Reworking a nanobody against a bacterial DinB family protein, one swap at a time

The target is a DinB family protein from Bacteria; the sequence shown may be only one domain of it: MFTNAQQFIGEYTYESGITRSLFANLTDATLGQAQAEGLYNLGQIAWHISSSRCYLFGQTGFDMPDQGHGFPENMTADMIRQNYDMLLERVLSQAATKSDDDLNVVYRFFDKMDVSLGQMMRMVISHEVHHRGQLSVLMRQAGLGIPGIYGPNAEDTKIMMEQMAQQG
The binder is a nanobody, numbered here straight along its chain, and it starts as: QVQLVESGGGLVQPGGSLRLSCAASRSMFGVVYSGWYRQAPGKERESVASHLPNDLTIYADSVKGRFTISRDNAKNTVYLQMNSLKPEDTAVYYCTTYNRRTGEWSWGQGTQVTVSS

Structure prediction before any mutation:
């Protein structure tokens, strides 16, 4: 749970930067990659990361567009990137206006649970990180590169290990 | 501890321009967020411009198209170019950064901008 907006802004700036680095590698040709028939594909998971912020924050005191729970027809990688960045701007701009007391305000979320804004801020980051793990697996299966996430990627790790072995 | 020092404020006529600078006392390595906030007398501090990784920039609606944030890592400096200034832009402007490596937010002491005929 976050207790002030600056803590959330700092953490989400970092986490969203990682998500944006993965989204930079998406291509139109790979969006259809799925683990199995009937499961969400790469493009749908990427869109869900972006658009879910609309209802997660929209139900907890933010002014967000209504993007529903579906997916756009003829989705492109650029649409995914542009939608993510547009909504990121709306989230961070509005977070910057929130006081410590605002984060303690409790909302009734879809008539299912009570959640404070500070709790939702944590849930949004956790939700994005979870789906981002699904994204990286599908991107690898589709042959796309994965940049470092919390550390060097597999390719950079291999180079580093080779360099360490030559030194010693 | 990083120190941030703002400069470039002053008195300017409506329609004029100013360039604010924010010099960091140490390397900006690990800084993932840089931004400018402002506070007018009797008002709450508000975000004006933000610079995020891979040069994503975010602006308050009131300054879009007039203000530009930029970052020079070689000089450890964050800039705010303010064009077409209005009396409503009168405020103390504060620089801030977030370093992910240290987990620290840093704030400058502020520089006064006054837009008056």
């Amino acid at each position: 749970m976050f207790t002030n907006a600056q803590q959330f802004i700092g953490e989400y700036t970092y986490e969203s930067g990682i998500t944006r680095s993965l989204f930079a590698n998406l291509t139109d040709a790979t969006l259809g990659q799925a683990q199995a028939e009937g499961l969400y594909n790469l493009g749908q998971i990427a869109w869900h990361i972006s658009s879910s912020r609309c209802y997660l924050f929209g139900q907890t005191g933010f002014d967000m567009p209504d993007q529903g729970h579906g997916f756009p027809e003829n989705m492109t990688a650029d649409m995914i990137r542009q939608n993510y960045d547009m909504l990121l701007e709306r989230v961070l701009s509005q977070a910057a206006t929130k006081s410590d007391d605002d984060l303690n305000v409790v909302y009734r979320f879809f008539d299912k649970m009570d959640v404070s804004l500070g709790q939702m801020m944590r849930m949004v980051i956790s939700h994005e990180v979870h789906h981002r793990g699904q994204l990286s697996v599908l991107m690898r299966q589709a042959g796309l590169g994965i940049p470092g996430i919390y550390g060097p990627n597999a390719e950079d790790t291999k180079i580093m290990m080779e360099q360490m072995a030559q030194q010693g | 501890q990083v120190q941030l020092v703002e400069s470039g404020g002053g008195l300017v006529q409506p329609g004029g321009s100013l360039r604010l600078s924010c010099a960091a006392s140490r390397s900006m390595f690990g800084v993932v967020y840089s931004g400018w906030y402002r506070q007018a007398p009797g008002k709450e501090r508000e975000s004006v411009a933000s610079h995020l990784p891979n040069d994503l920039t975010i602006y308050a609606d009131s300054v879009k198209g007039r203000f530009t944030i930029s970052r020079d890592n070689a000089k450890n400096t964050v800039y705010l170019q303010m064009n077409s200034l209005k009396p409503e832009d009168t405020a103390v402007y504060y620089c801030t950064t977030y370093n992910r490596r240290t987990g620290e937010w840093s704030w400058g002491q502020g520089t006064q901008v006054t837009v008056s005929s």
All structures here are computed models, and every change in binding was likewise predicted, not measured.

The first round tries Y33V, in the binder's CDR1 loop. Predicted effect on affinity: strongly detrimental. In the baseline, Y33 lies against I9 and T13 of the target. With valine there, the model no longer settles on a placement it can trust, so there are no new contacts to read. A likely reason is size: valine is much smaller than tyrosine and has no aromatic ring to cover those two residues. The baseline keeps Y33.

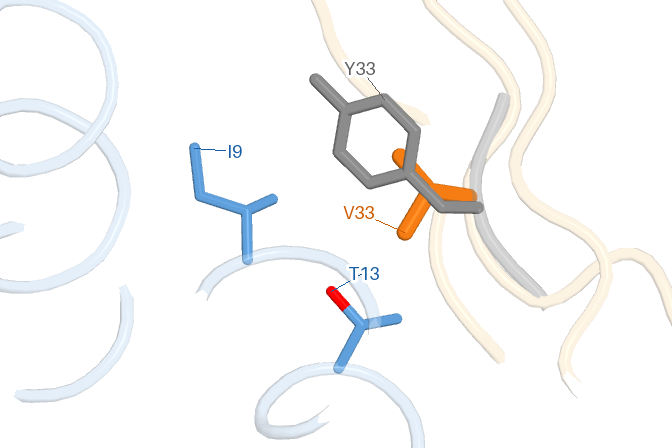
Y33V laid onto the earlier design's pose, with the old side chain in gray, the new one in orange and target residues I9 and T13 in blue. These views use one predicted model apiece and draw its polar contacts as dashes; the text counts only contacts that most of the models share.

The second round moves to CDR2 with I58L. Once I58L is introduced, the binder is predicted to become neither tighter nor weaker. I58 rests against E89 and L92 of the target, and L58 touches the same two residues. Nearby, the binder's L52 loses its contact with L92. Isoleucine and leucine are equally greasy and have the same number of atoms, which probably explains why so little changes. With no predicted gain, I58 stays in the baseline.

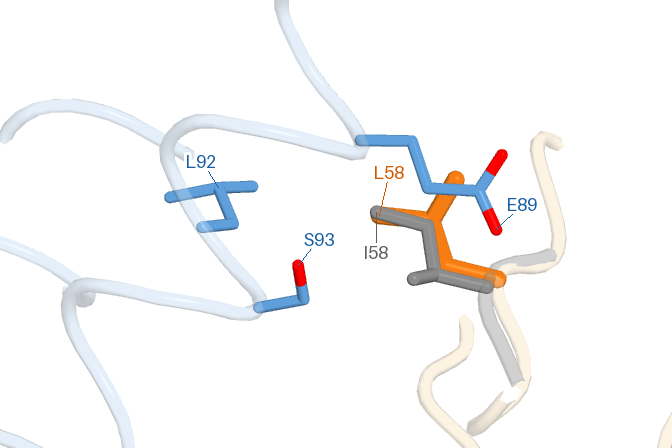
I58L beside target residues E89, L92 and S93.

Round three returns to CDR1 with Y33I. With Y33I in place, binding to the target is predicted to be much weaker than for the baseline. The tyrosine's contacts with I9 and T13 are again the ones at stake, and again the modelled complex is too uncertain to show what replaces them. Isoleucine is bulkier than valine but still lacks the ring and the hydroxyl group, so greasy bulk alone does not seem to be enough here. Y33 remains.

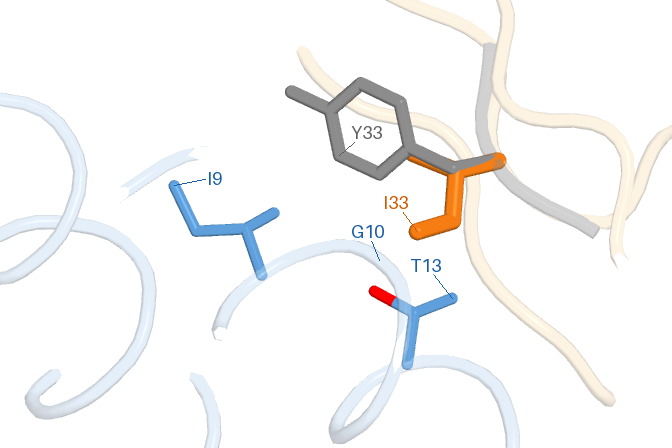
Y33I laid onto the earlier design's pose, near target residues I9, G10 and T13.

Round four turns to CDR3 with R100K. Relative to the baseline, R100K is likely to be highly detrimental to binding the target, according to the prediction. R100 lies along Y14 of the target. Lysine keeps the positive charge, yet the model cannot place the variant reliably. That suggests charge is not the main thing R100 offers; its broad, flat end group may suit the tyrosine's ring better than lysine's slimmer chain. The arginine is retained.

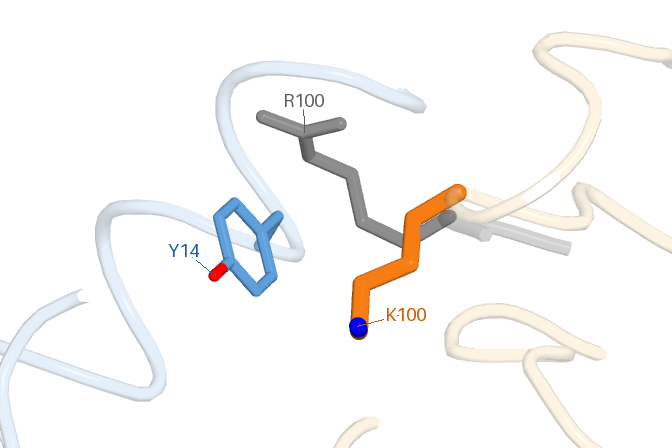
R100K beside target residue Y14.

Round five stays in CDR3 with Y98P. In the model, Y98P renders the binder less sticky toward the target. The baseline's Y98 sits against G10. In the variant the binder settles differently on the target, and P98 touches A96 and T97 instead. Proline is smaller than tyrosine, has no aromatic ring and stiffens the backbone, any of which could contribute to the shift. The baseline carries on with Y98.

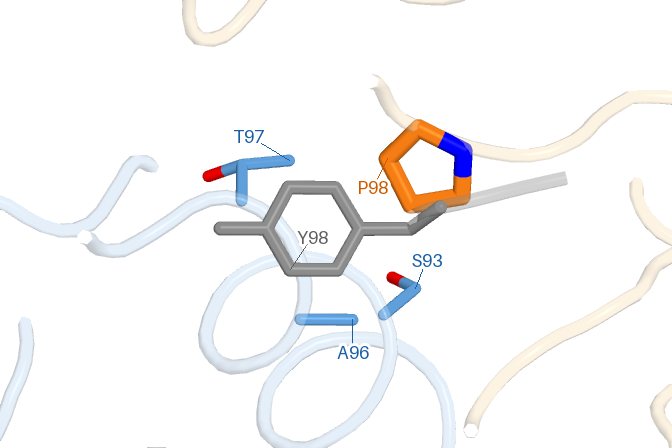
Y98P in its new pose, with the old binder laid onto it, near target residues S93, A96 and T97.

Round six tests V32H, next door to Y33 in CDR1. For the V32H variant, the predicted binding affinity declines sharply. V32 nestles against T13 and Y14 of the target, and with histidine the model finds no dependable arrangement. Histidine is larger and more polar than valine, so it is probably a poor match for a spot filled by a small, greasy side chain. V32 stays.

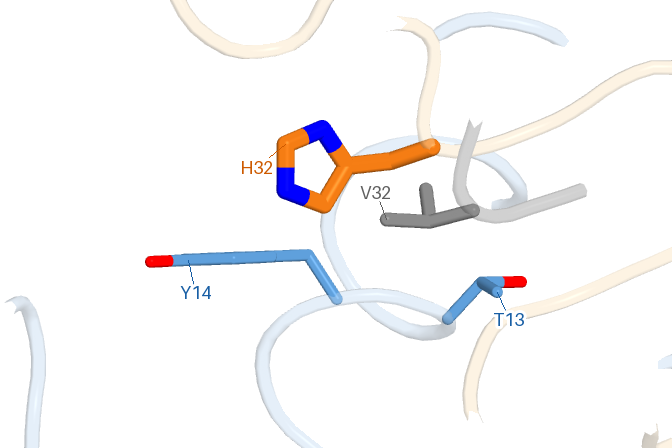
V32H beside target residues T13 and Y14.

Round seven goes back to CDR2 with I58Y. Predicted effect on affinity: strongly detrimental. I58 covers E89 and L92, and the tyrosine version yields no trustworthy complex. Tyrosine is considerably larger than isoleucine and carries a polar hydroxyl, so the likeliest problem is room. Leucine, close to isoleucine in size, was tolerated at this same position. The baseline keeps I58.

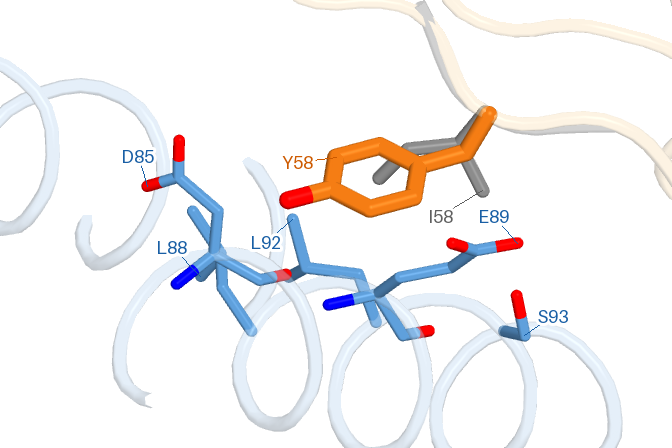
I58Y laid onto the earlier design's pose, near target residues D85, L88, E89, L92 and S93.

Round eight puts a different side chain at position 32, V32Q. Once V32Q is introduced, the binder is predicted to become far weaker. The valine's contacts with T13 and Y14 have no reliable counterpart in the variant's model. Glutamine, like histidine, is polar and larger than valine, and the two swaps fare alike. Valine continues in the baseline.

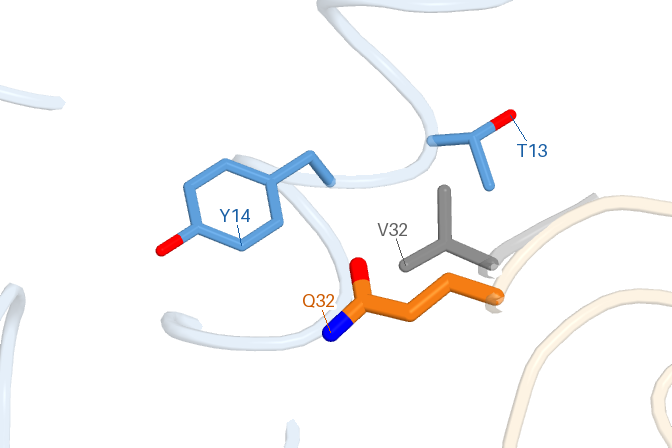
V32Q beside target residues T13 and Y14.

Round nine tries P53Q in CDR2. With P53Q in place, binding to the target is predicted to be weaker than for the baseline. P53 does two things: its side chain touches T13, and its backbone hydrogen-bonds to R20 of the target. Q53 keeps the backbone bond but loses the contact with T13, while the binder's L56 picks up one with D85. Swapping a compact, greasy, rigid residue for a flexible, polar one may be what costs it. P53 is left in place.

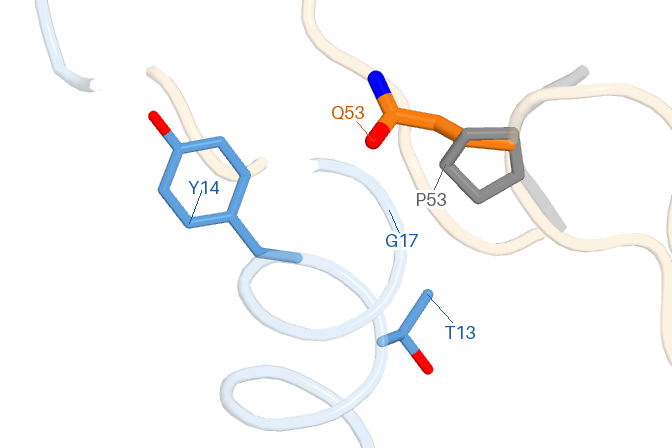
P53Q beside target residues T13, Y14 and G17.

Round ten visits Y33 once more, with Y33M. Relative to the baseline, Y33M is likely to be highly detrimental to binding the target, by the same kind of prediction. Methionine is long and greasy, but the model still gives no firm account of how it would meet I9 and T13. Valine, isoleucine and methionine differ in shape and length; what they share is the absence of tyrosine's ring and hydroxyl. Y33 holds its place.

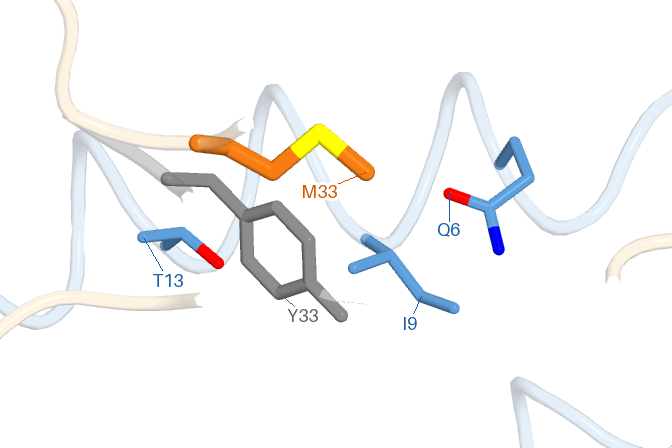
Y33M beside target residues Q6, I9 and T13.

Round eleven tests L56P in CDR2. In the model, L56P renders the binder much less sticky toward the target. L56 lies against R20 of the target, and with proline no convincing complex emerges. Proline offers less side chain to cover the arginine and also restricts the loop's backbone; the contacts cannot say which matters more. The baseline goes on with L56.

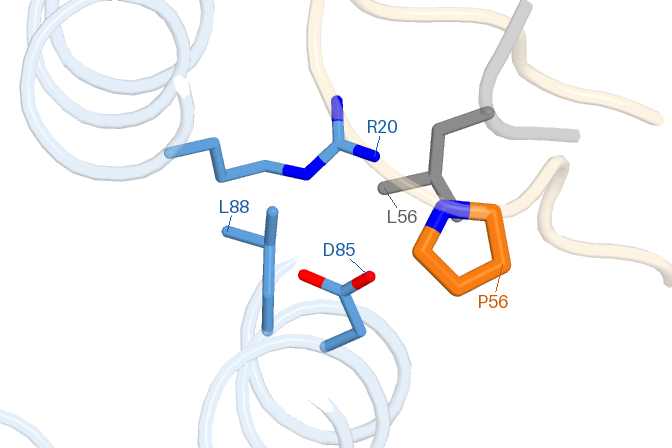
L56P laid onto the earlier design's pose, near target residues R20, D85 and L88.

Round twelve returns to CDR3 with R100H. For the R100H variant, the predicted binding affinity improves. H100 rests on Y14, just as R100 did, so the list of contacts does not change. Histidine is smaller than arginine and brings an aromatic ring, which may sit well beside the tyrosine's own. Lysine, with neither a ring nor arginine's flat end group, failed here. R100H is carried forward into the baseline.

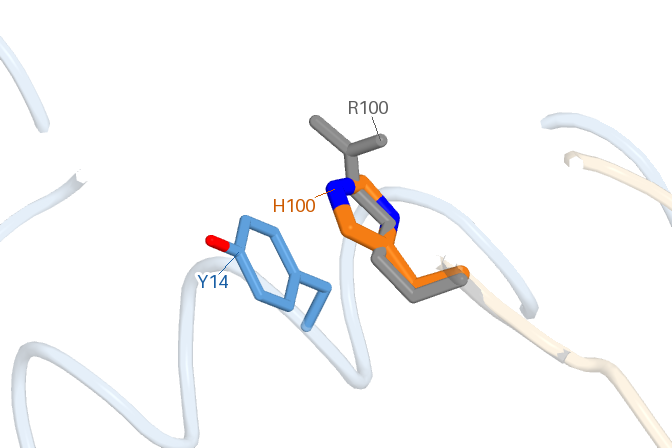
R100H beside target residue Y14.

Round thirteen changes a CDR2 residue at the edge of the interface, N54D. Predicted effect on affinity: beneficial. N54 only just reaches R20 of the target, and D54 comes no closer. What differs is charge: asparagine is neutral, while aspartate is negative and R20 is positive, so a mild attraction across the gap is a reasonable guess. N54D joins R100H in the baseline.

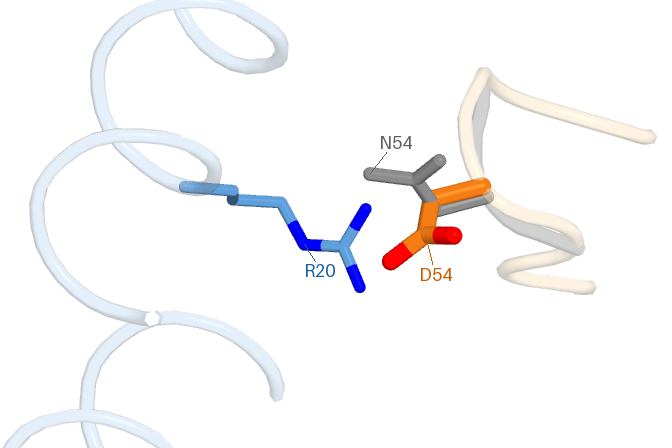
N54D beside target residue R20.

Round fourteen takes up position 56 again, with L56F. Once L56F is introduced, the binder is predicted to become tighter. In the current baseline L56 touches R20 and D85; F56 touches both and also reaches L88. Elsewhere the binder's Y37 gains a hydrogen bond to Q6, while L52 loses its contact with L92 and W107 its contact with Q6. The larger, aromatic side chain probably helps by covering more of the target. L56F is kept, alongside R100H and N54D.

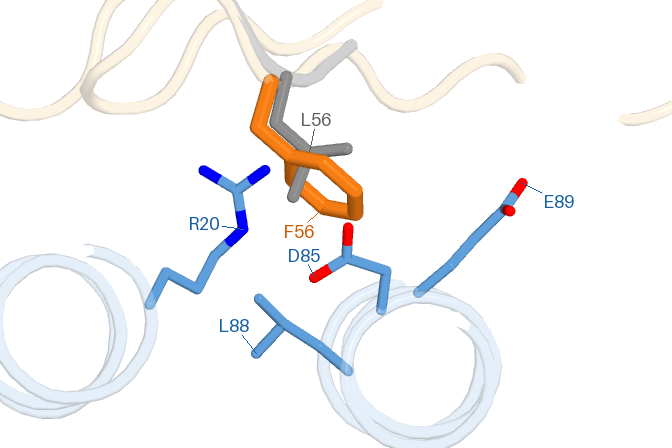
L56F beside target residues R20, D85, L88 and E89.

Round fifteen tries the same kind of change nearby, L52F. With L52F in place, binding to the target is predicted to be much weaker than for the baseline. L52 now sits against T13, and the phenylalanine version gives no pose worth relying on. The extra bulk that position 56 accepts is probably too much here. L52 stays.

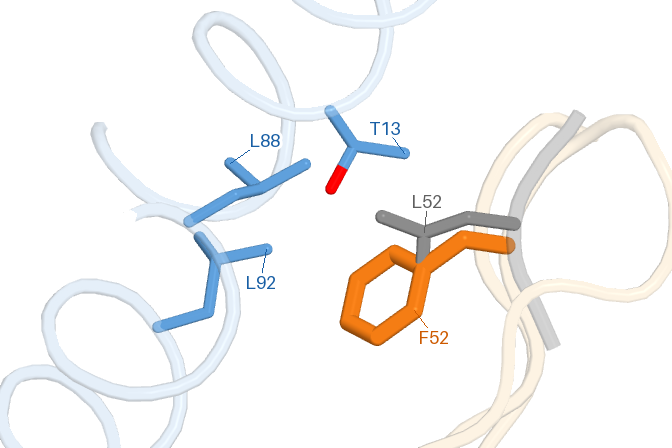
L52F beside target residues T13, L88 and L92.

Round sixteen trims position 58 with I58V. Relative to the baseline, I58V is likely to be detrimental to binding the target, the prediction says. V58 still touches E89 and L92, and adds S93. Around it, L52 regains L92, F56 gains E89 and W107 regains Q6, but Y37 loses its hydrogen bond to Q6 and W105 its contact with I9. The tally is mixed and does not settle the matter; valine's slightly smaller greasy surface may play a part. I58 remains in the baseline.

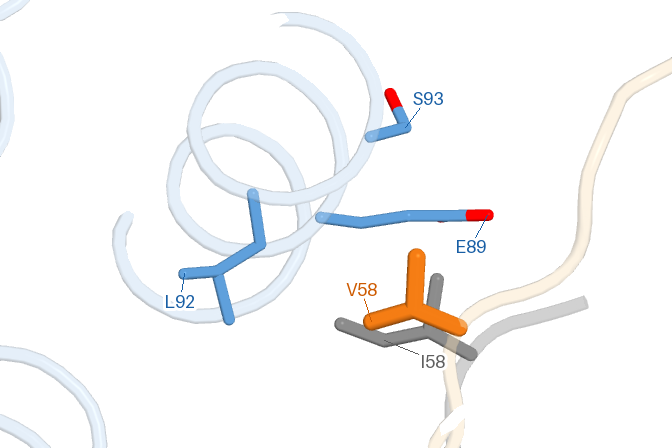
I58V beside target residues E89, L92 and S93.

Round seventeen adds a single hydroxyl group with F56Y. In the model, F56Y renders the binder much less sticky toward the target. Y56 keeps all of F56's contacts, with R20, D85 and L88, and its side chain even gains a hydrogen bond to the backbone of D85. The contacts therefore do not explain the drop. One possibility is that the polar hydroxyl costs more to bury than the new bond returns. The baseline keeps F56.

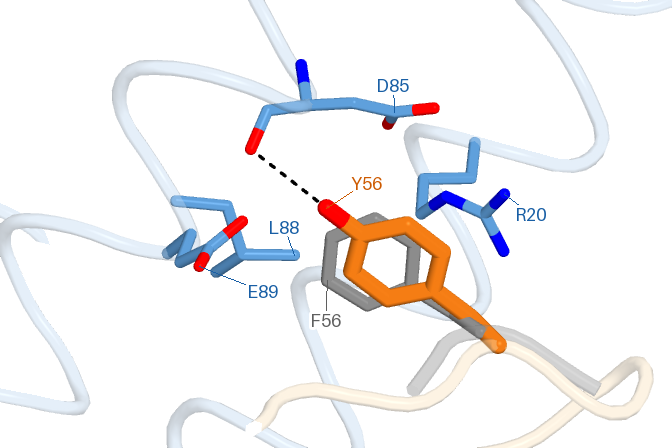
F56Y beside target residues R20, D85, L88 and E89.

The best design overall is therefore the starting nanobody with R100H/N54D/L56F, and it is predicted to bind far more strongly than the start: QVQLVESGGGLVQPGGSLRLSCAASRSMFGVVYSGWYRQAPGKERESVASHLPDDFTIYADSVKGRFTISRDNAKNTVYLQMNSLKPEDTAVYYCTTYNHRTGEWSWGQGTQVTVSS

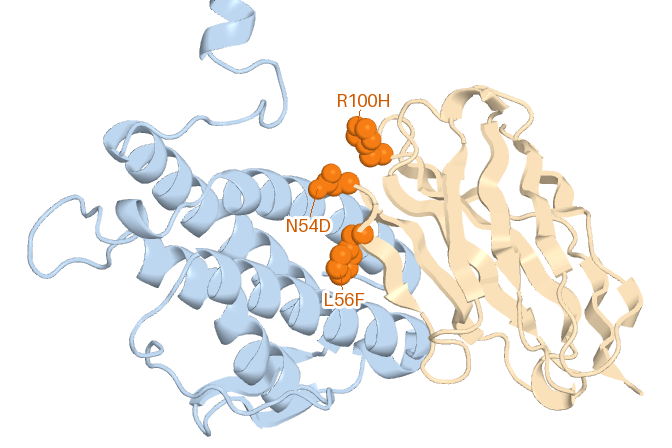
The whole final complex, with the target in pale blue, the binder in pale orange and the side chains that differ from the start as orange spheres.

What does this target seem to want from a binder? The predictions favor a mostly greasy and aromatic surface laid across its helices, with a few polar contacts around it. In CDR1, they favor a small, greasy valine at 32, against T13 and Y14, and a tyrosine at 33, against I9 and T13; polar replacements at 32 and ring-less ones at 33 all fare badly.

In CDR2, position 58 favors a mid-sized greasy side chain against E89 and L92: isoleucine or leucine, with valine weaker and tyrosine far worse. Position 56 favors phenylalanine over R20, D85 and L88, while proline and tyrosine are best avoided. L52 should not grow into phenylalanine, and P53 is preferred to glutamine. At 54, a negative charge near R20 looks helpful, though the contacts offer only thin support.

In CDR3, position 100 favors histidine against Y14, with arginine second and lysine to be avoided. Tyrosine at 98, by G10, is preferred to proline. Three more residues were never varied, so their worth is inferred from the final model alone: W105, which covers Q6, I9 and G10 and hydrogen-bonds to the backbone of Q6; Y37, which hydrogen-bonds to Q6; and K64, whose positive charge pairs with E89. Keeping them is the cautious choice.